Changes to a minibinder against a DUF960 protein

The target was a DUF960 domain-containing protein from Bacillota, possibly a single domain of it.

Target sequence: MFNGKRYITRGIKENIRVDMQIYMWKLIDKLKRKENFQLDYLQVFKLEPKKIDGLTFQKIIHKQEVEPYSDTKIVSVSDIVSKKIFVISSTDEEGQEYSTMMLSNEY

Starting minibinder, 86 residues: MKSFKEKVEEKVEAKVEELKKEGYEVEEVRINVKNVSEKTVDRAIDAAFKAAAEEIEEGEPPADVELIFNVNGNGSSVPITVRLRK

Folding the sequences together gives this model.
């Protein structure tokens, strides 16, 4: 799963900076390399602001629903977004894998 | 005389030691410094560690939190990566 070409939707292109996109792909790649771990075809990222002491950080919650997994990142970035993102692994009719990153409202 | 990078490393290490005394485990520390004011970095490091501690304490099941913070100084970036659990 999550092999082959990687696509983004218009919603991702317009709302999520490339460095954040690359980071989310890297988080999935980390799970692919995790021993004895079952990947879900659906990866969920909840991007939320985290405010503390007058500063705002990017909170990123990375989750799977079927095989339980949750990991939270607190990241210092200049562009704080509030979005729910799906990354979906699919197979085309010819059996080739591809992955698509999208906003949850594009699903 | 301590470099900006060394000052940042010392503050992060001090915060890590504080968390260890509170029962946190630290799995990873990665530092990459970028050009930014020392005063701004100091405040941001304090806030980032506090935010991470809040997320761990609120987590269910017990949450692992990876703190990734970009610190800019002297034309280079310092991503601070600290993985915490309790």
């Amino acid at each position: 799963m999550f092999n082959g070409k990687r696509y983004i939707t218009r919603g991702i292109k317009e709302n999520i900076r490339v460095d954040m996109q690359i980071y989310m792909w890297k988080l999935i790649d980390k799970l692919k390399r995790k021993e004895n771990f079952q990947l879900d075809y659906l990866q969920v990222f909840k991007l939320e602001p985290k405010k503390i002491d007058g500063l705002t950080f990017q909170k990123i919650i990375h989750k799977q629903e079927v095989e339980p997994y949750s990991d939270t990142k607190i990241v210092s970035v200049s562009d704080i977004v509030s979005k729910k993102i799906f990354v979906i692994s699919s197979t085309d009719e010819e059996g080739q894998e591809y992955s698509t990153m999208m906003l949850s409202n594009e699903y | 005389m301590k470099s900006f990078k060394e000052k940042v490393e010392e503050k992060v290490e001090a915060k890590v030691e504080e968390l260890k005394k509170e029962g946190y485990e630290v799995e990873e520390v990665r530092i990459n410094v970028k050009n930014v004011s020392e005063k701004t970095v100091d405040r941001a490091i304090d806030a980032a560690f506090k935010a991470a501690a809040e997320e761990i304490e609120e987590g269910e099941p017990p949450a692992d939190v990876e703190l990734i913070f970009n610190v800019n100084g002297n034309g280079s970036s310092v991503p601070i990566t600290v993985r915490l659990r309790k």

The site lay mainly on the target's strands, where I52, L55, F57 and I74 offered a hydrophobic surface alongside the charged K50, D53 and K59. The binder's second helix covered this surface, while its third strand paired with the backbone of target T72, I74 and S76. All structures and binding effects described here were computed rather than measured. Each trial changed the binder, starting from the best design so far, and was compared with that design.

1. Once Y24F, A47V and I68F were introduced, the predicted interaction stayed about the same. On the helix, V47 lay against target I52 instead of L55 and F57. On the strand, F68 kept target V75 and S76 but lost Y23 and the backbone bond to I74. Binder loop residue 24 made no steady contact. Gains elsewhere, including a salt bridge from binder E60 to target K63, may have offset the losses. The starting design was retained.

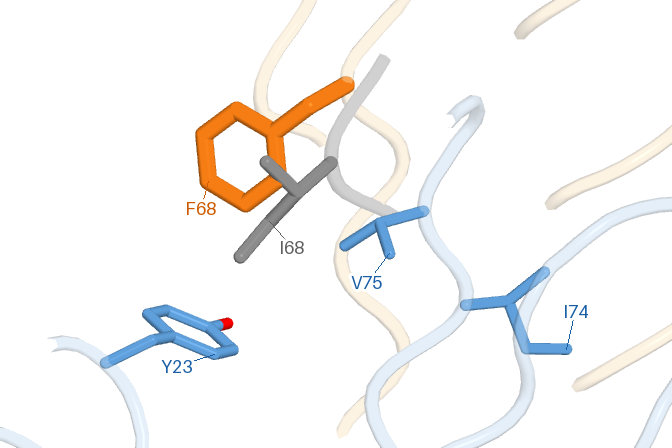
I68F beside target Y23, I74 and V75, with the old side chain gray, the new one orange and target residues blue. These views use one predicted model apiece and draw its polar contacts as dashes; the text follows the consensus of the predictions, so the two can differ.

2. The effect of A48V, K50S and E55D on binding was computed as unfavorable. These helix positions had supplied packing against target F57, a salt bridge to target D53, and salt bridges to target K50 and K59, respectively. The variant could not be placed reliably, so lost charge pairing is only a plausible explanation.

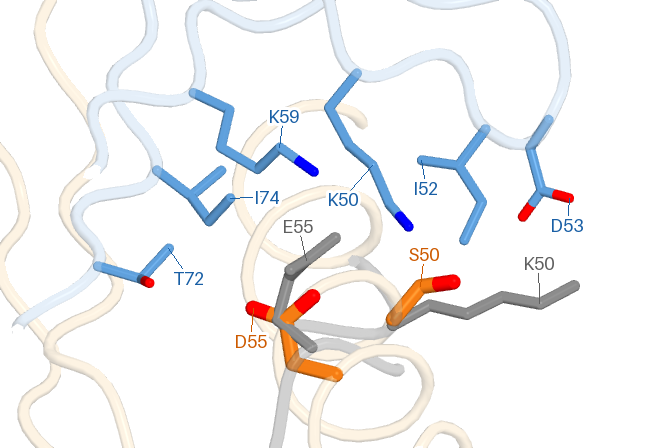
E55D and K50S laid onto the earlier design's pose, near target K50, I52, D53 and K59.

3. In the S37E and A63V variant, predicted recognition of the target was better, and both changes were carried forward. Neither loop position 37 nor strand position 63 touched the target steadily, before or after, and binder F69 lost its packing against target F57. The contacts did not explain the gain.

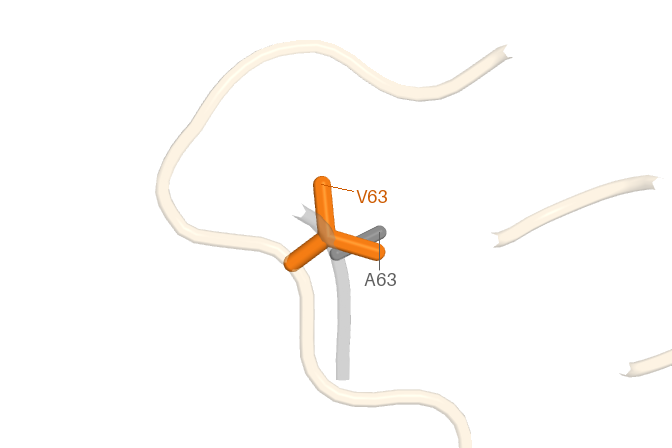
A63V, with no target residue near enough to be drawn.

4. Once E17K and I68P were introduced, the modelled interaction weakened greatly, leaving no dependable pose. Binder E17, in the first helix, had made no steady contact, whereas I68 had touched target Y23 and formed backbone bonds with I74 and S76. Proline lacks an amide hydrogen and restricts the backbone, so it probably disrupted the strand pairing.

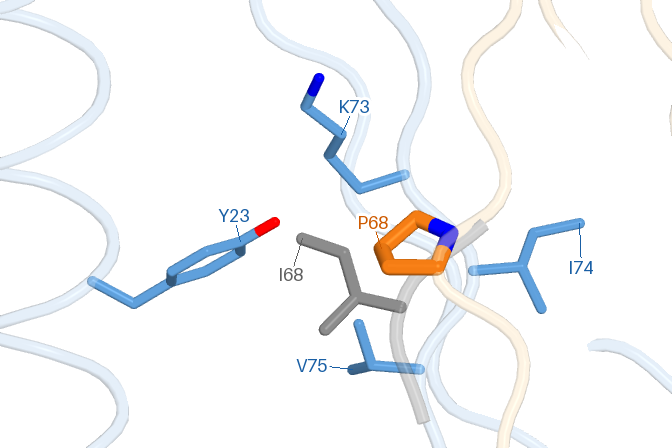
I68P with target Y23, K73, I74 and V75.

5. The predicted effect of E55N, V65Y and N70V was strongly unfavorable, and the binder's placement became uncertain. Binder V65 on the strand and N70 in the following loop had only grazed the target, but E55 had paired with target K50 and K59. Neutral asparagine cannot form those salt bridges, though the bulky tyrosine may also have contributed.

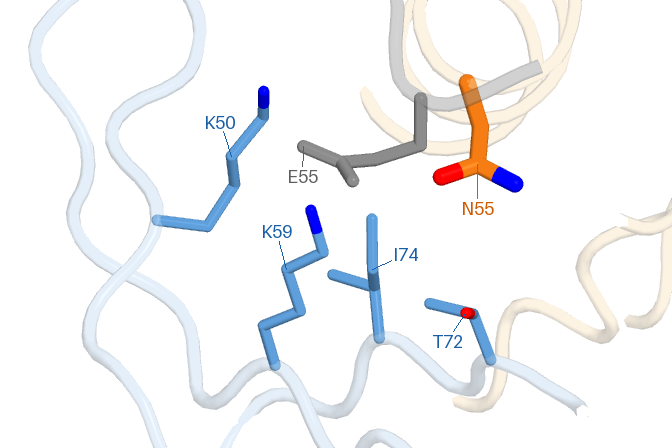
E55N with target K50, K59, T72 and I74.

6. In the L67A, F69Y and R83L variant, modelled recognition was much poorer, with no reliable arrangement of the complex. Binder L67 had rested against target I74, F69 had brushed target S76, and R83 on the fourth strand had paired with target D71. Trimming a hydrophobic side chain and removing a salt bridge could each have been costly.

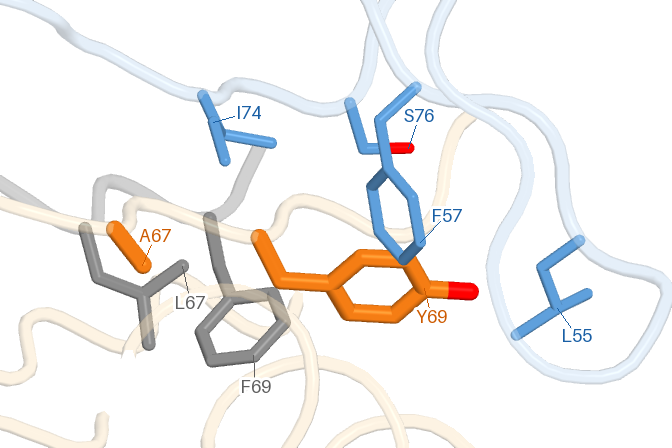
F69Y and L67A with target L55, F57, I74 and S76.

7. With A48R, E54S and E66D in place, the predicted interaction weakened sharply and no convincing pose emerged. Arginine put a long, charged side chain where binder A48 had met target F57. Serine removed the charge that had paired with target K50, and aspartate shortened the strand residue that had reached target K30 and K73. Any of these might have been responsible.

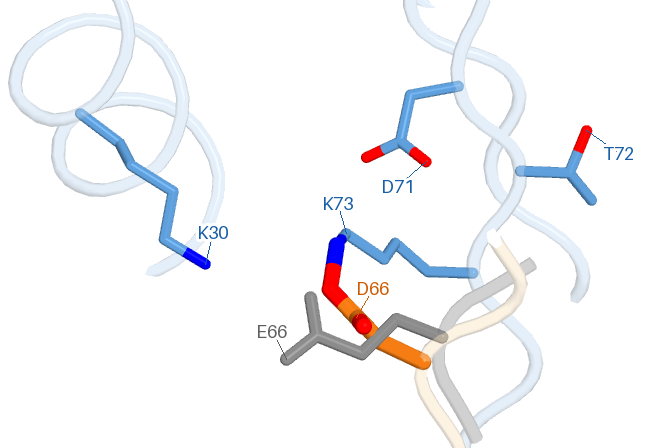
E66D with target K30, D71, T72 and K73.

8. For A47E, D64N and E66R, the computed effect on binding was strongly unfavorable, and the new contacts could not be trusted. Binder A47 had faced target L55 and F57, probably a poor setting for a carboxylate. Arginine at 66 reversed a charge beside target K30 and K73, inviting repulsion. Binder D64 had bonded to target T72 through its backbone, which asparagine could in principle still do.

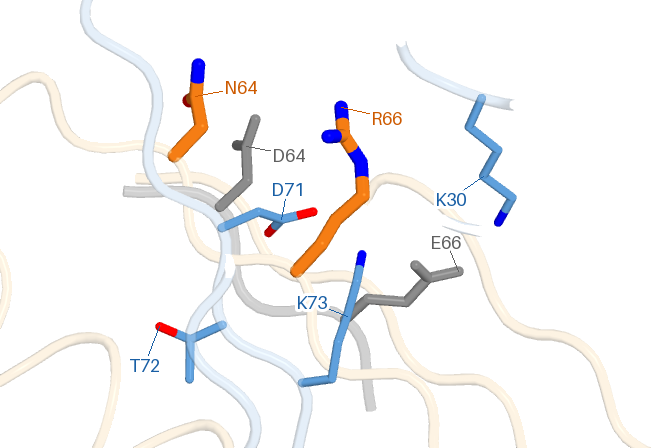
E66R and D64N laid onto the earlier design's pose, near target K30, D71, T72 and K73.

9. In the T40G, E58K and E66V variant, predicted recognition was better, and this became the best design so far. Binder E66 had made backbone bonds to target T72 and I74. V66 bonded to I74 and S76 instead, giving up the salt bridges and packing against target V75, while binder D64 took over the place beside target K73. The strand pairing had apparently slid by two residues, giving valine, a good strand former, a hydrophobic neighbor. Loop residue G40 made no steady contact, and helix residue K58 sat near the like charges of target K50 and K59. The gain belonged to the three changes together.

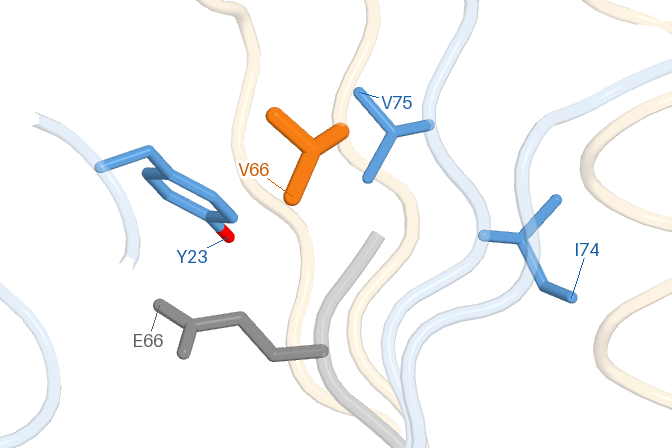
E66V with target Y23, I74 and V75, the old binder laid onto the new pose.

10. Once A47I and V66E were introduced, the predicted interaction weakened. Binder I47 reached target I52 as well as F57. The restored glutamate regained a salt bridge to target K73, but lost valine's backbone bonds and its contact with target V75. This suggested that strand pairing was worth more than the charge pair, although isoleucine may have shared the blame.

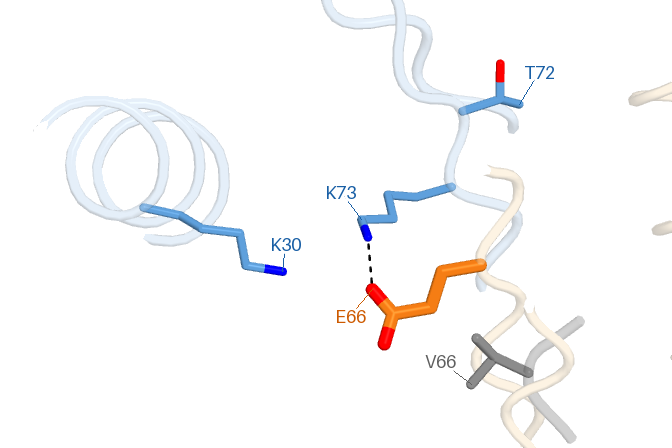
V66E with target K30, T72 and K73, the old binder laid onto the new pose.

11. The modelled effect of A47F and E60S was unfavorable. Binder F47 spread over target D53, L55 and F57, where alanine had met only F57, but binder K50 and A51 lost their packing against target D53 and I74, respectively. The ring may have nudged the helix out of its seat. Loop position 60 only skimmed the target in either form.

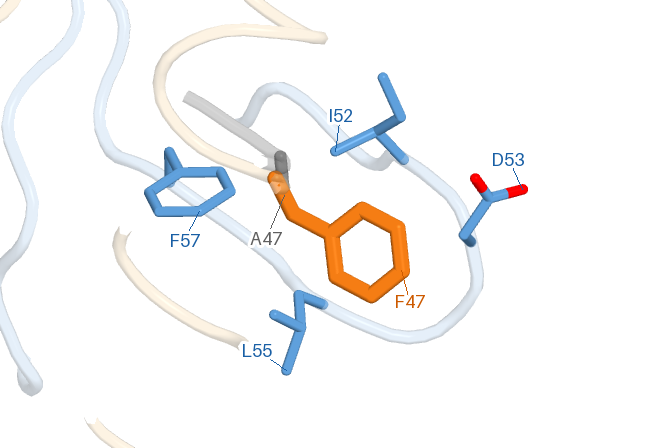
A47F with target I52, D53, L55 and F57.

12. In the E28L, E55Q and K58R variant, computed recognition was far poorer, and the binder found no well-defined position. Loop residue E28 had hardly touched target K30. Glutamine at 55 kept glutamate's length without its charge, while position 58 stayed positive, so repulsion from target K50 and K59 may have been less well compensated.

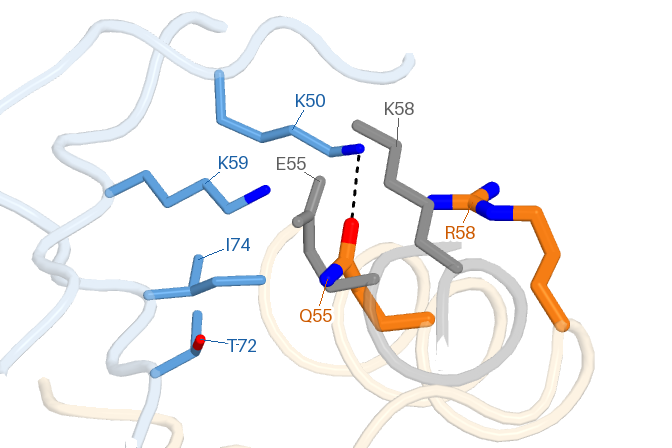
E55Q and K58R with target K50, K59, T72 and I74.

13. After A47I, D64E and V66E were introduced, the modelled interaction weakened. Binder I47 again added target I52, but E64 lost the salt bridge to target K73 and the backbone bond to I74, while E66 lost target V75 and S76. The helix also gave up contacts, including the hydrogen bond from R43 to target D53. Both halves of the interface seemed to loosen.

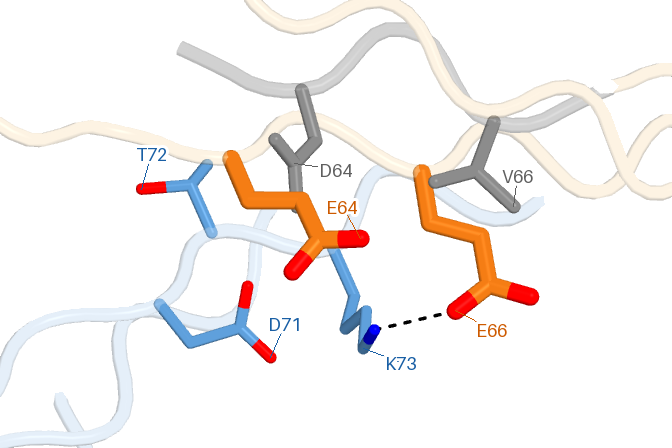
D64E and V66E with target D71, T72 and K73, the old binder laid onto the new pose.

14. The predicted effect of P79Y and V82A on binding was strongly favorable, and both were kept. These fourth-strand positions made no steady target contact in either form, and binder E54 lost its packing against target K50 while keeping the salt bridge. The contacts therefore offered no explanation. Replacing a proline might have regularized the binder's own sheet, but that is conjecture.

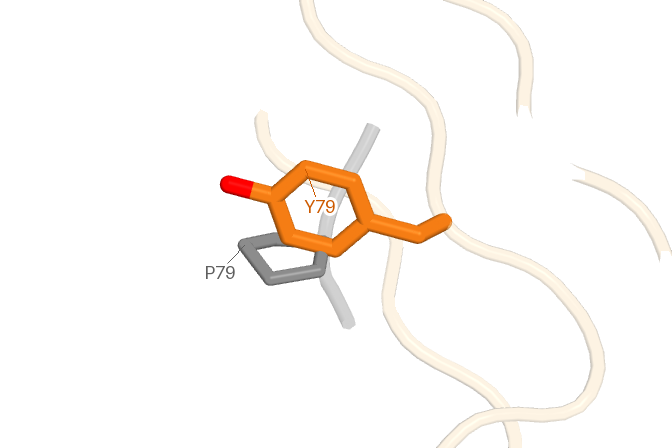
P79Y, with no target residue near enough to be drawn.

15. In the R43V, A44S and E54H variant, predicted recognition was poorer. Along the helix, V43 still met target L55 but lost arginine's hydrogen bond to the backbone of target D53, and position 44 remained a marginal contact. Binder H54 merely grazed target K50, where glutamate had formed a salt bridge and also leaned on target I52. The lost polar contacts were a likely cause.

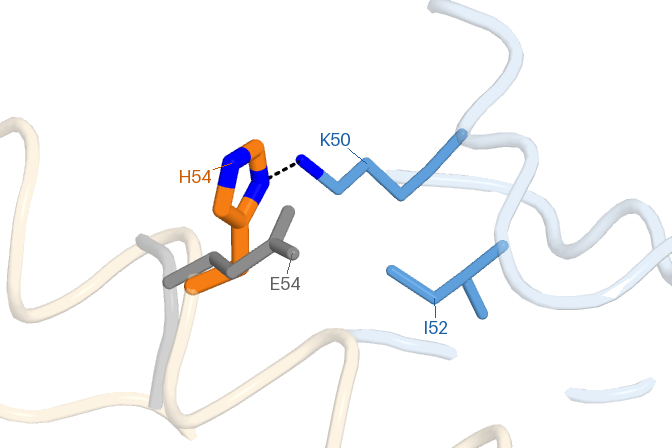
E54H with target K50 and I52.

16. Once E54G and E55M were introduced, the computed interaction weakened greatly. Binder G54 made no steady contact, and M55 lay against target T72 and I74, so both positions lost their salt bridges to the target's lysines. The new packing, and a new salt bridge from binder E28 to target K30, apparently could not compensate. Glycine may also have destabilized the helix.

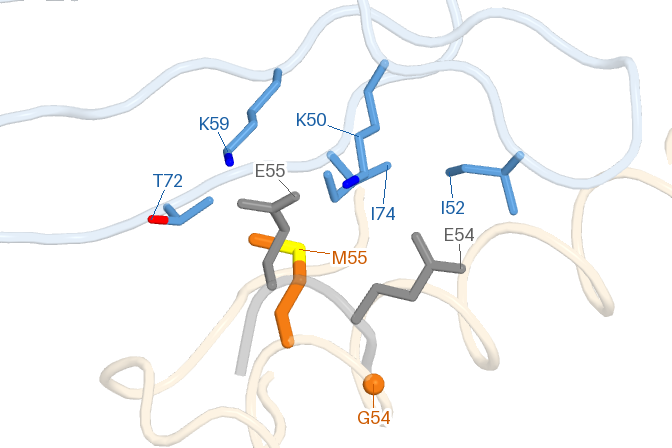
E55M and E54G with target K50, I52, K59, T72 and I74.

17. For A51D, E55Q and E60Y, the predicted effect was strongly unfavorable, with no trustworthy pose. Binder A51 had nestled among target K50, I52 and I74, where burying an aspartate would probably be costly, and position 55 again lost its charge. Loop residue E60 had made only glancing contact with target I61, S70 and T72.

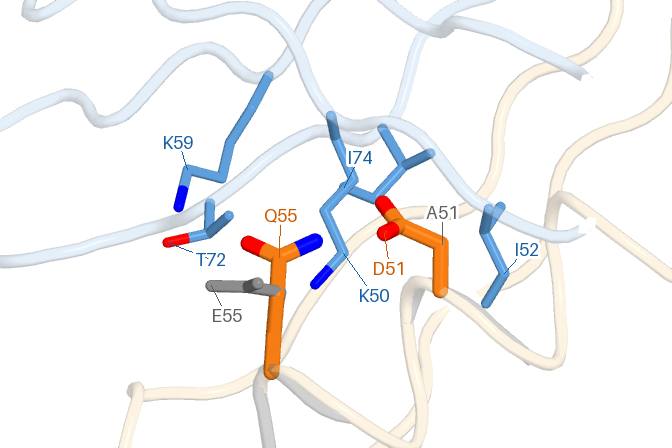
A51D and E55Q laid onto the earlier design's pose, near target K50, I52, K59 and I74.

18. In the K50G, E55D and V63A variant, modelled recognition was much poorer and the docking uncertain. Glycine removed the binder lysine that had covered target I52 and paired with D53. Aspartate at 55 kept the charge but may have been too short for target K50 and K59. Alanine trimmed binder V63, which by then rested against target T72.

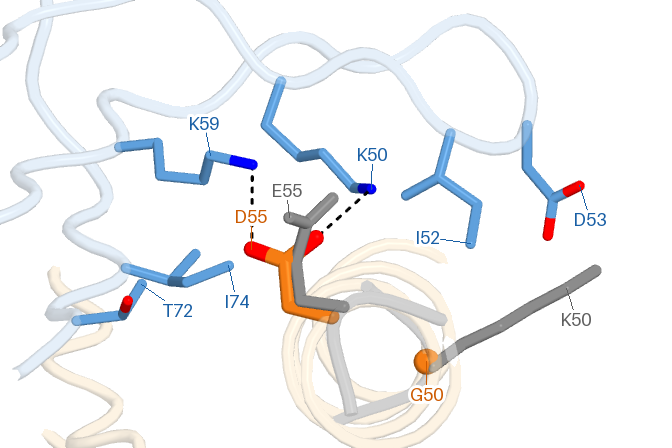
E55D and K50G with target K50, I52, D53 and K59.

19. Once A47V and E55V were introduced, the predicted interaction weakened sharply, and the binder could not be positioned with confidence. Binder A47 had touched target F57, and E55 had bridged target K50 and K59. Since A47V had been tolerated in trial 1, albeit in another background, losing the glutamate was the likelier cause.

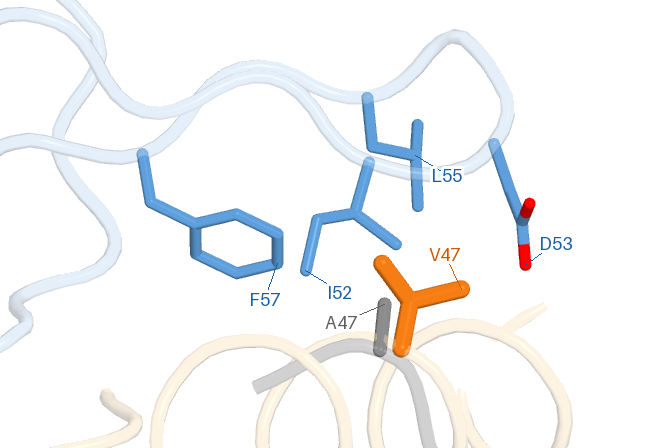
A47V with target I52, D53, L55 and F57.

The best design overall came from trial 14 and carried S37E, T40G, E58K, A63V, E66V, P79Y and V82A. It was predicted to bind far better than the starting design, with a confidently modelled interface.

Final sequence: MKSFKEKVEEKVEAKVEELKKEGYEVEEVRINVKNVEEKGVDRAIDAAFKAAAEEIEKGEPPVDVVLIFNVNGNGSSVYITARLRK

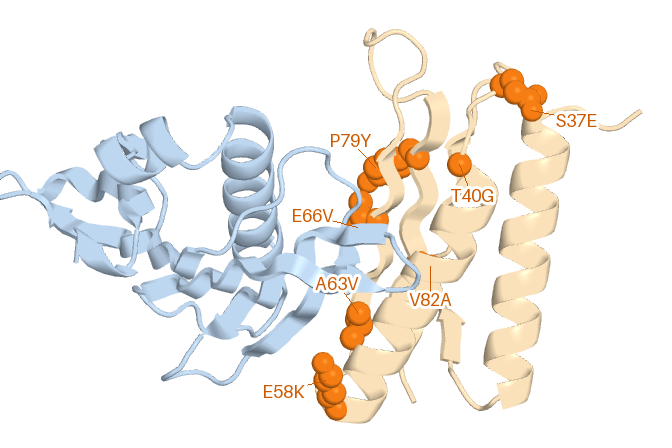
The whole final complex, with the target pale blue, the binder pale orange and side chains that differ from the start as orange spheres.

The predictions favored a binder helix with small side chains over the target's hydrophobic surface: A47 and A48 against target F57, and A51 against target I52 and I74. Around them they favored long, charged residues, with binder R43 and K50 engaging target D53, E54 pairing with target K50, and E55 with target K50 and K59. Every variant that replaced E55 fared worse, though none changed it alone.

They also favored intact strand pairing with target T72, I74 and S76, carried by binder D64, V66 and I68, with an acid beside target K73 and valines against target T72 and V75. Binder R83 added a salt bridge to target D71, and Y79 with A82 helped without steady target contact. As far as combined changes could show, the predictions argued against proline in the pairing strand, a return to glutamate at 66, charged or bulky replacements for the helix alanines, and removal of the helix's salt bridges.